Fitting a minibinder to a GDSL family lipase

How does a small helical protein hold on to a surface that mixes charges, exposed backbone and patches of hydrocarbon? Polar groups need partners to replace the water they give up, while nonpolar ones favor being covered. That was the problem posed by this site on a GDSL family lipase from Eubacteriales.

The target sequence was: MKTILCFGDSNTFGSVPGTGGRYGRKSRWPCRMERLLGEEYEVVAEGLPGRTTVFTDYIEPYRAGIEQIVPAVQSHAPDAVVILLGTNDTKARYHVSAQEIGFGMEELLLRLRTAYPFSEAPKVLLVAPAPLRCAPGAEFSAESVEKSRLLAPIFADIARRFGCAFFNAGEFAALGEDGIHFTPQDHETMARQAAEAVKALFD

The starting minibinder, 71 residues long, was: GLQKLTDDELIDLILDLIETVYEMIEEGNPKAAIEIILEEIEKYLDQMDDDNPDKAILIALYEAAKEAAAQ

A model of the two together, with the target as the first chain:
Amino acid sequence: MKTILCFGDSNTFGSVPGTGGRYGRKSRWPCRMERLLGEEYEVVAEGLPGRTTVFTDYIEPYRAGIEQIVPAVQSHAPDAVVILLGTNDTKARYHVSAQEIGFGMEELLLRLRTAYPFSEAPKVLLVAPAPLRCAPGAEFSAESVEKSRLLAPIFADIARRFGCAFFNAGEFAALGEDGIHFTPQDHETMARQAAEAVKALFD
Amino acid sequence: GLQKLTDDELIDLILDLIETVYEMIEEGNPKAAIEIILEEIEKYLDQMDDDNPDKAILIALYEAAKEAAAQ
């Protein structure tokens, strides 16, 4: 039995584009991935709307993933962690560059490794989020959209240097009408890509 | 991107999505949010082979879920 921890944001939580709703549990990509992986795997979903890599949000508290990754890993003792983060790091109110978001992802990965000081650390699948397609506004500015387009090459380089598996959700995700959140088909495609990548981690 | 699934894969997925429609209703999701899943189910039903004996049963279950969501 392999335990897979999905550590992410609103697209892991299952936010419905533009509605304020939440997709049902079996429609969210972590549960769809579990169905595809079969009985040799169990999946734990830790999606939190607004989660960043490291940036504290004073309007929406408890969003910095780095404060939560070690408890989550120690609580679930996963064999692998799938990280889908970075979108919320682009919010205008954080005033950070795409490179600084990359540094945040590096710090998150380093923090994850401290969870296993005397045992084998979990394998990691790093997933670059799809670039934003939203109309610029107060929360996600035009600069936010631009930064989101830079994350895939930055995270691919980080994955290579940190020995993580990697894929770019931007290669398939259409996103809903809000230009932020996964459609149901995006959840299914994400699940299929993640299931294939997770299986490859243990070959 | 449009995914092409076998009928066996479609059956399992459609059943899971029908279950999630009822979960979303129970959790008080806006009707617009539930409709997004109903539209996905309809697309998958359209992909199933018309000769598959399970298709009529799944259509009946889908119609019941759609009616429940309309209340």

The binder's first helix lay against target Gly24, Lys26 and Ser27, and its acidic side chains paired with target Lys26 and Arg35. Its second helix covered a less polar surface made of target Val16, Thr19, Tyr23 and Pro184. Every structure and binding effect here came from computer models, and none was measured. Each round started from the current lead, the best design so far, and only predicted improvements were carried forward.

Round 1. We began with A33F, in the binder's second helix, where alanine rested against target Val16 and Thr19. In the models, this change appeared to compromise binding, and it was dropped. The phenylalanine lay on target Thr19, Gly20 and Gly21, and the whole binder shifted. Binder Asp16 lost its salt bridge to target Lys26, and binder Glu9 came near the like charge of target Glu188. The ring probably needed more room than the original pose allowed.

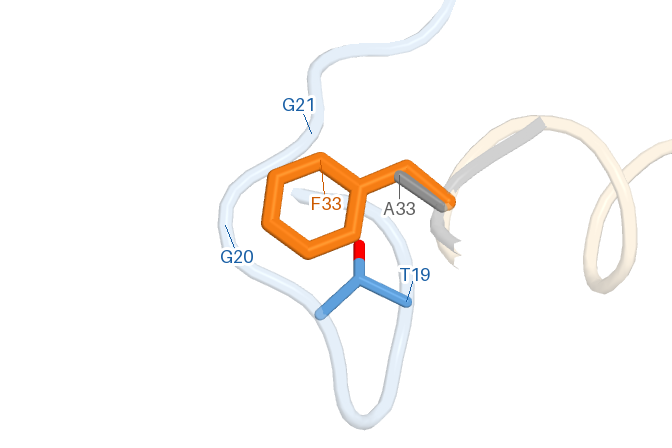
A33F beside target Thr19, Gly20 and Gly21, with the old binder laid onto the new pose, the old side chain gray, the new one orange and target residues blue. In every panel, a dashed line is a polar contact in that particular model; the text counts only contacts that most of the models share.

Round 2. Next came T20D, in the first helix, where threonine touched target Gly24, Lys26 and Ser27. The prediction: a better binder, which became the current lead. Aspartate made hydrogen bonds to the backbone of target Lys26 and Ser27, and to the Ser27 side chain. Backbone amides at the start of a helix often lack partners, and a short carboxylate suits them well, which may explain the gain.

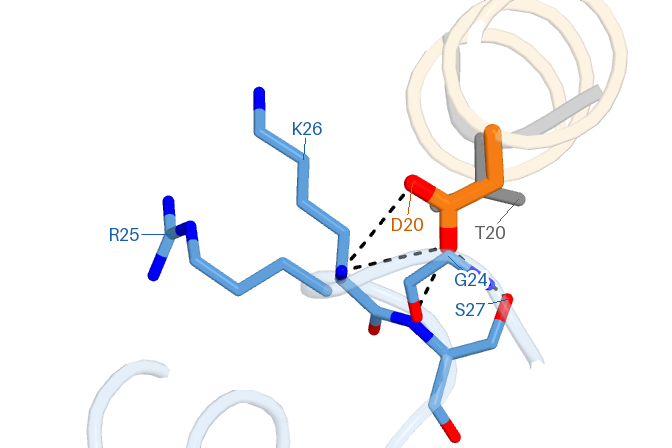
T20D with target Gly24, Arg25, Lys26 and Ser27.

Round 3. D20A and E40L came together. Binder Asp20 held the hydrogen bonds just described, while Glu40, in the second helix, formed a salt bridge with target Arg32 and touched Pro184. The pair was predicted to compromise affinity severely and was discarded. No reliable pose emerged, so there were no new contacts to read. Removing both carboxylates plausibly cost each helix a polar anchor, though their shares of the loss could not be separated.

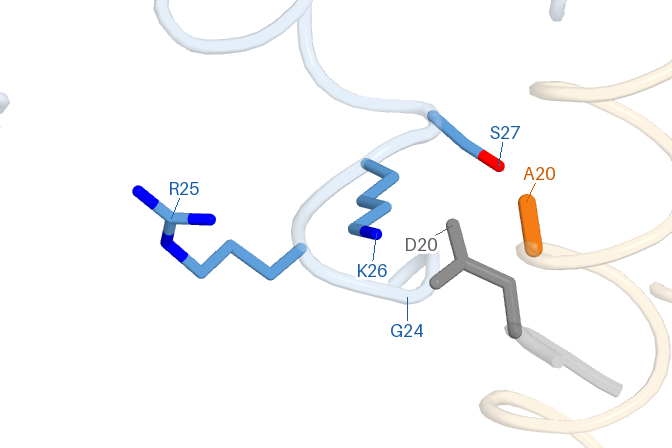
D20A with target Gly24, Arg25, Lys26 and Ser27.

Round 4. This round combined L17M with A33F. Leu17, in the binder's first helix, leaned on target Ser27, and binder Ala33 on target Val16 and Thr19. By the calculations, the combination appeared to weaken binding greatly, and the current lead stayed. The binder could not be placed with any confidence. Crowding by phenylalanine may have contributed again, but methionine was never tried alone at position 17.

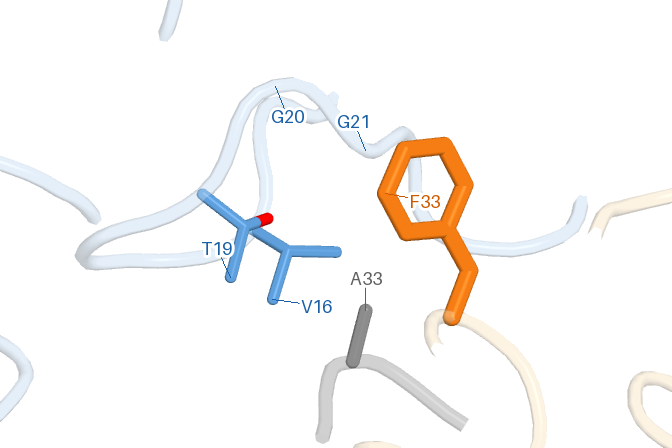
A33F with target Val16, Thr19, Gly20 and Gly21.

Round 5. D20E lengthened the binder side chain that hydrogen-bonded to target Lys26 and Ser27, keeping its charge. The computed result: a far worse binder, so aspartate remained. Glutamate still reached the target's Ser27 side chain, but its backbone partner became Gly24, and binder Glu23 lost a salt bridge to target Arg28. Charge alone was apparently insufficient, and the extra methylene probably put the carboxylate in a poorer position.

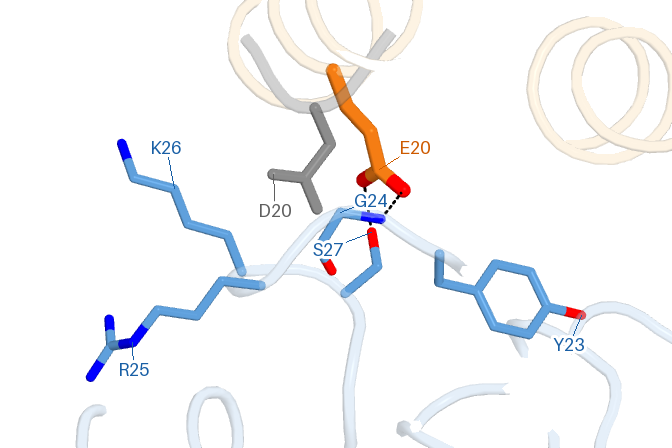
D20E with the target stretch from Tyr23 to Ser27.

Round 6. N29Q altered the loop between the binder's first two helices, where asparagine hydrogen-bonded to the backbone of target Arg22. The change boosted predicted affinity and joined the current lead. Glutamine kept that bond and also nestled against Arg22. The pose shifted: binder Leu5 met target Gln185, binder Leu13 met target Pro184, and binder Asp16 traded its salt bridge with target Lys26 for one with Arg32. Binder Asp20 let go of the target's Lys26 backbone. The benefit may have come from this reseating as much as from the local contact.

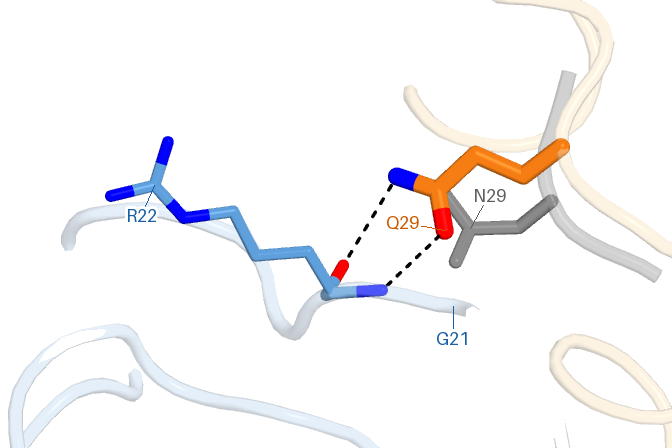
N29Q with target Gly21 and Arg22.

Round 7. D49S replaced a binder loop aspartate that had no lasting contact with the target. In the models, it appeared to be neutral, and it was not kept. Serine found no steady partner either, so this position probably lay too far from the interface to matter.

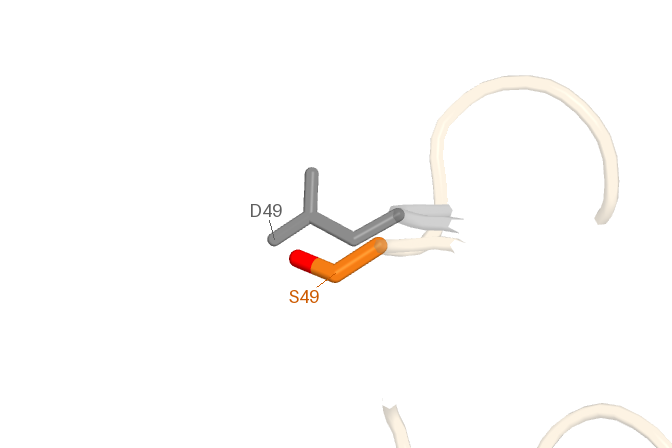
D49S, with no target residue near enough to be drawn.

Round 8. E23D shortened a glutamate in the first helix that by now only grazed target Gly24. The prediction: essentially no change in binding, and the current lead stood. Aspartate made no consistent contact, which suggested that the earlier touch had contributed little.

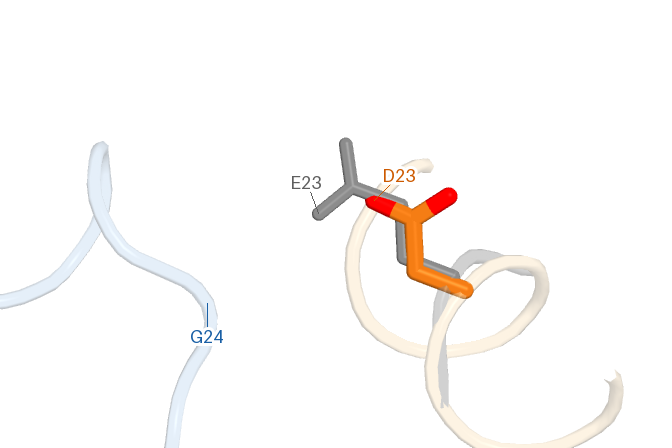
E23D with target Gly24.

Round 9. G1L added a side chain at the binder's amino terminus, where glycine just brushed target Glu171. The change left computed affinity about the same and was set aside. Leucine never settled on the target, perhaps because a loose chain end could not hold it in place.

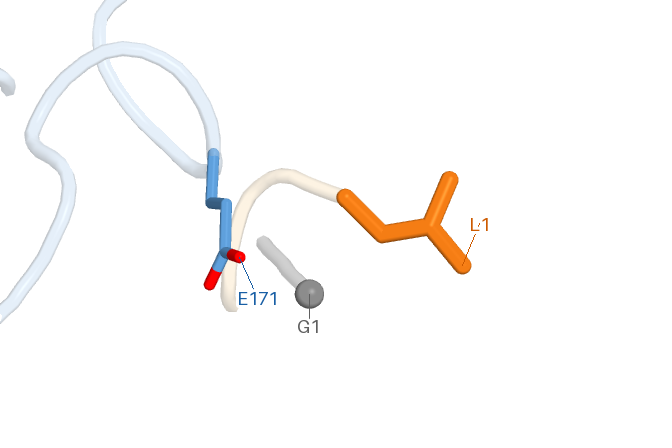
G1L with target Glu171.

Round 10. L5M was paired with I37Q. Leu5, in the binder's opening loop, rested on target Gln185, and Ile37, in its second helix, covered target Val16 and Tyr23. In the modelling, the pair appeared to compromise binding badly, and neither change survived. Methionine lay against target Arg192, while glutamine left the nonpolar patch to hydrogen-bond with target Ser27. Binder Leu13 and Leu17 both came off target Pro184. Lost hydrophobic packing was a likely cause, though this round could not assign it to either change.

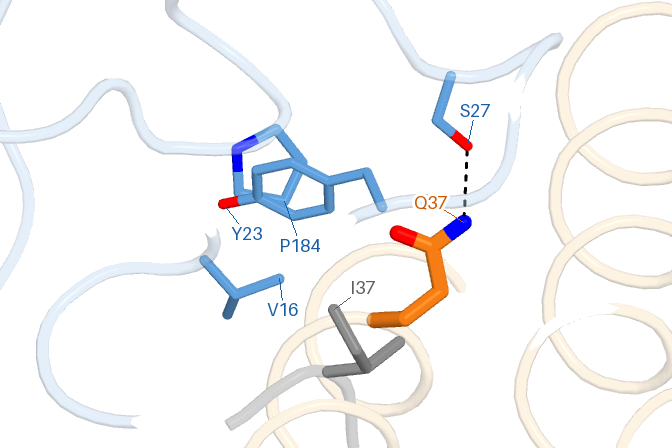
I37Q with target Val16, Tyr23, Ser27 and Pro184.

Round 11. I36M replaced a second-helix isoleucine that touched target Val16. The modelled outcome: much the same binding, so isoleucine stayed. Methionine kept that contact and extended to target Thr19. The added reach may have been offset by the cost of ordering a flexible side chain.

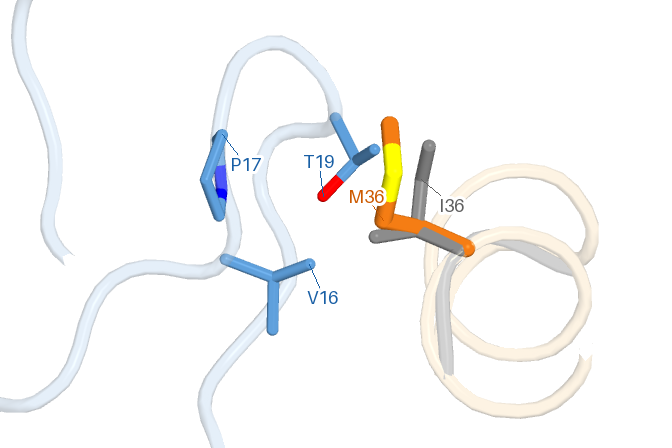
I36M with target Val16, Pro17 and Thr19.

Round 12. I37N, on its own, replaced the isoleucine over target Val16 and Tyr23. The change sharply reduced predicted affinity and was rejected. Like glutamine before it, asparagine bonded to target Ser27 instead. The binder shifted, its Leu13 leaving target Pro184 and its Asp16 parting from target Arg32. With position 37 now isolated, the likely lesson was that a new hydrogen bond could not repay the lost nonpolar packing.

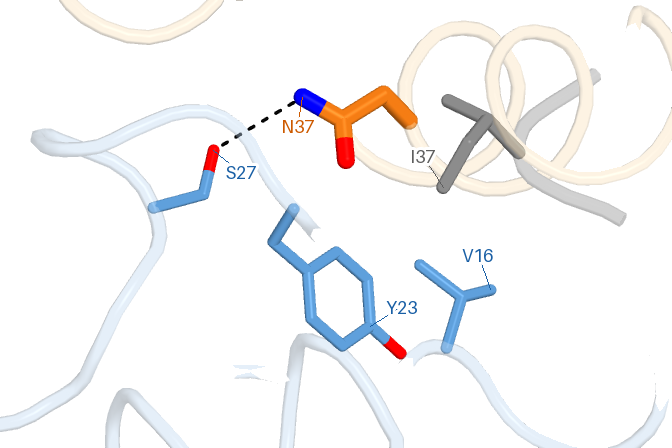
I37N with target Val16, Tyr23 and Ser27.

Round 13. Q3N arrived with E9N. Gln3, in the binder's opening loop, lightly touched target Gln185, and Glu9, in its first helix, skimmed target Arg192. By the calculations, the pair appeared to be neutral, and the current lead was unchanged. Yet binder Asn3 lay against target Phe172 and hydrogen-bonded to its backbone, while binder Asn9 bonded to target Arg192. Such bonds at the rim may merely have replaced bonds to water.

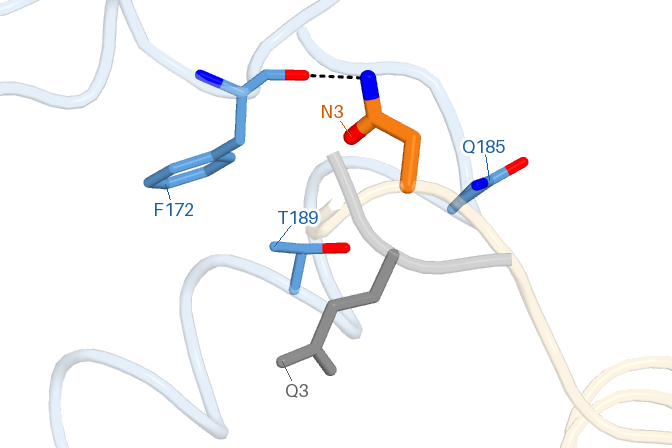
Q3N with target Phe172, Gln185 and Thr189.

Round 14. E9Q was combined with I36Y. Binder Glu9 scarcely reached target Arg192, and binder Ile36 sat on target Val16. The prediction: a better binder, and both changes entered the current lead. Tyrosine spread across target Val16, Pro17 and Tyr23, whereas glutamine only brushed target Glu188 and Arg192. The broad ring may have covered the nonpolar patch better, and removing a negative charge near Glu188 may also have helped. Neither change was tested alone.

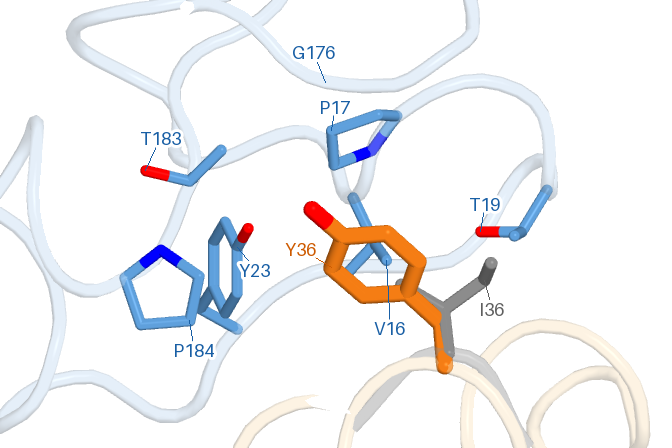
I36Y with target residues including Val16, Pro17, Thr19 and Tyr23.

Round 15. A32S added a hydroxyl to a second-helix alanine lying against target Thr19. The change was predicted to spare affinity without improving it, and it was not retained. Serine touched the same threonine, which suggested that either small side chain could fit.

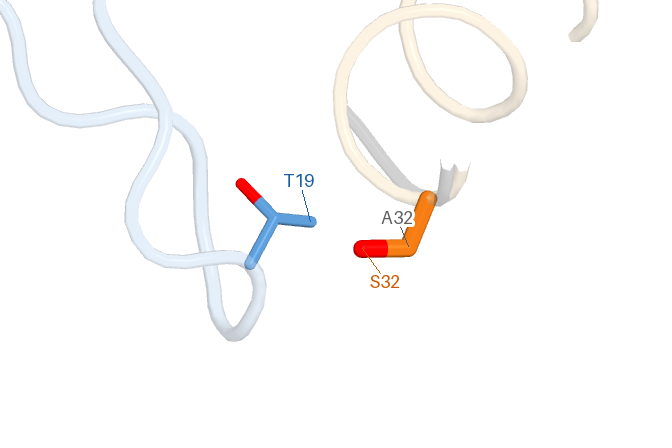
A32S with target Thr19.

Round 16. L5K and Q29R put positive charges into two binder loops. Leu5 had rested on target Gln185, and Gln29 had bonded to the backbone of target Arg22. In the models, the pair appeared to compromise binding heavily, and both were dropped. Lysine gained a salt bridge to target Glu188 and a hydrogen bond to Thr189, and arginine kept the backbone bond, although the backbone of binder Gln3 lost its bond to target Gln185. These contacts did not explain so large a fall. Repulsion from nearby target arginines was one possibility.

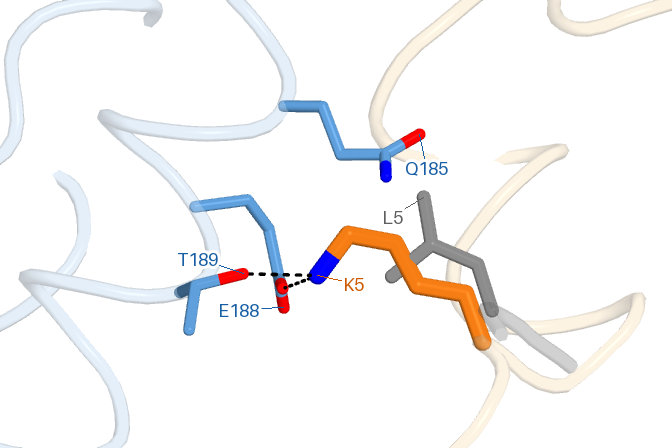
L5K with target Gln185, Glu188 and Thr189.

The best design overall came from round 14 and carried E9Q, T20D, N29Q and I36Y. It was predicted to bind far better than the starting design, and its interface was modelled with confidence.

Its sequence was: GLQKLTDDQLIDLILDLIEDVYEMIEEGQPKAAIEYILEEIEKYLDQMDDDNPDKAILIALYEAAKEAAAQ

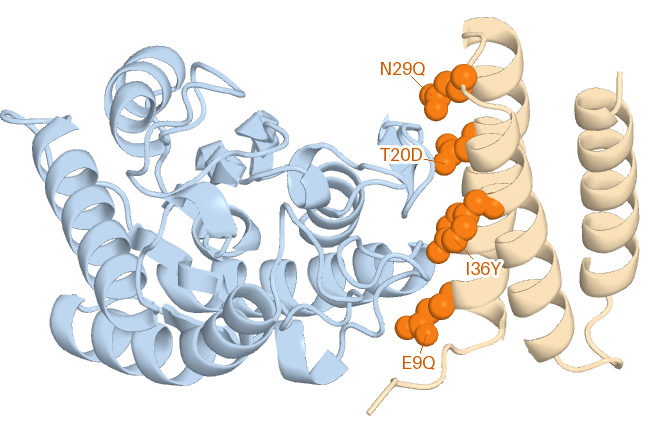
The whole final complex, with the target pale blue, the binder pale orange and the side chains that differ from the start as orange spheres.

So what did this target want? On the binder's first helix, the predictions favored aspartate at position 20, which ended up bonded to target Ser27 and the backbone of Gly24. Around it, binder Asp16 paired with target Arg32 and Arg35, binder Glu19 paired with target Lys26, and binder Leu13 and Leu17 covered target Pro184, though none of these was varied alone. In the loop, glutamine at position 29 was preferred to asparagine against the backbone of target Arg22.

On the second helix, the predictions favored a small residue at 33 and a hydrophobic one at 37, facing target Val16, Thr19 and Tyr23. Tyrosine at 36 suited the same patch, at least in company with glutamine at 9, and binder Glu40 and Tyr44 completed the packing around target Pro184. The models argued against a longer acid at 20, a bulky ring at 33 and a polar amide at 37. They also disfavored removing the acids at 20 and 40 together, or adding positive charges at 5 and 29 together. Above all, they favored polar side chains of suitable length beside a nonpolar patch that stayed covered.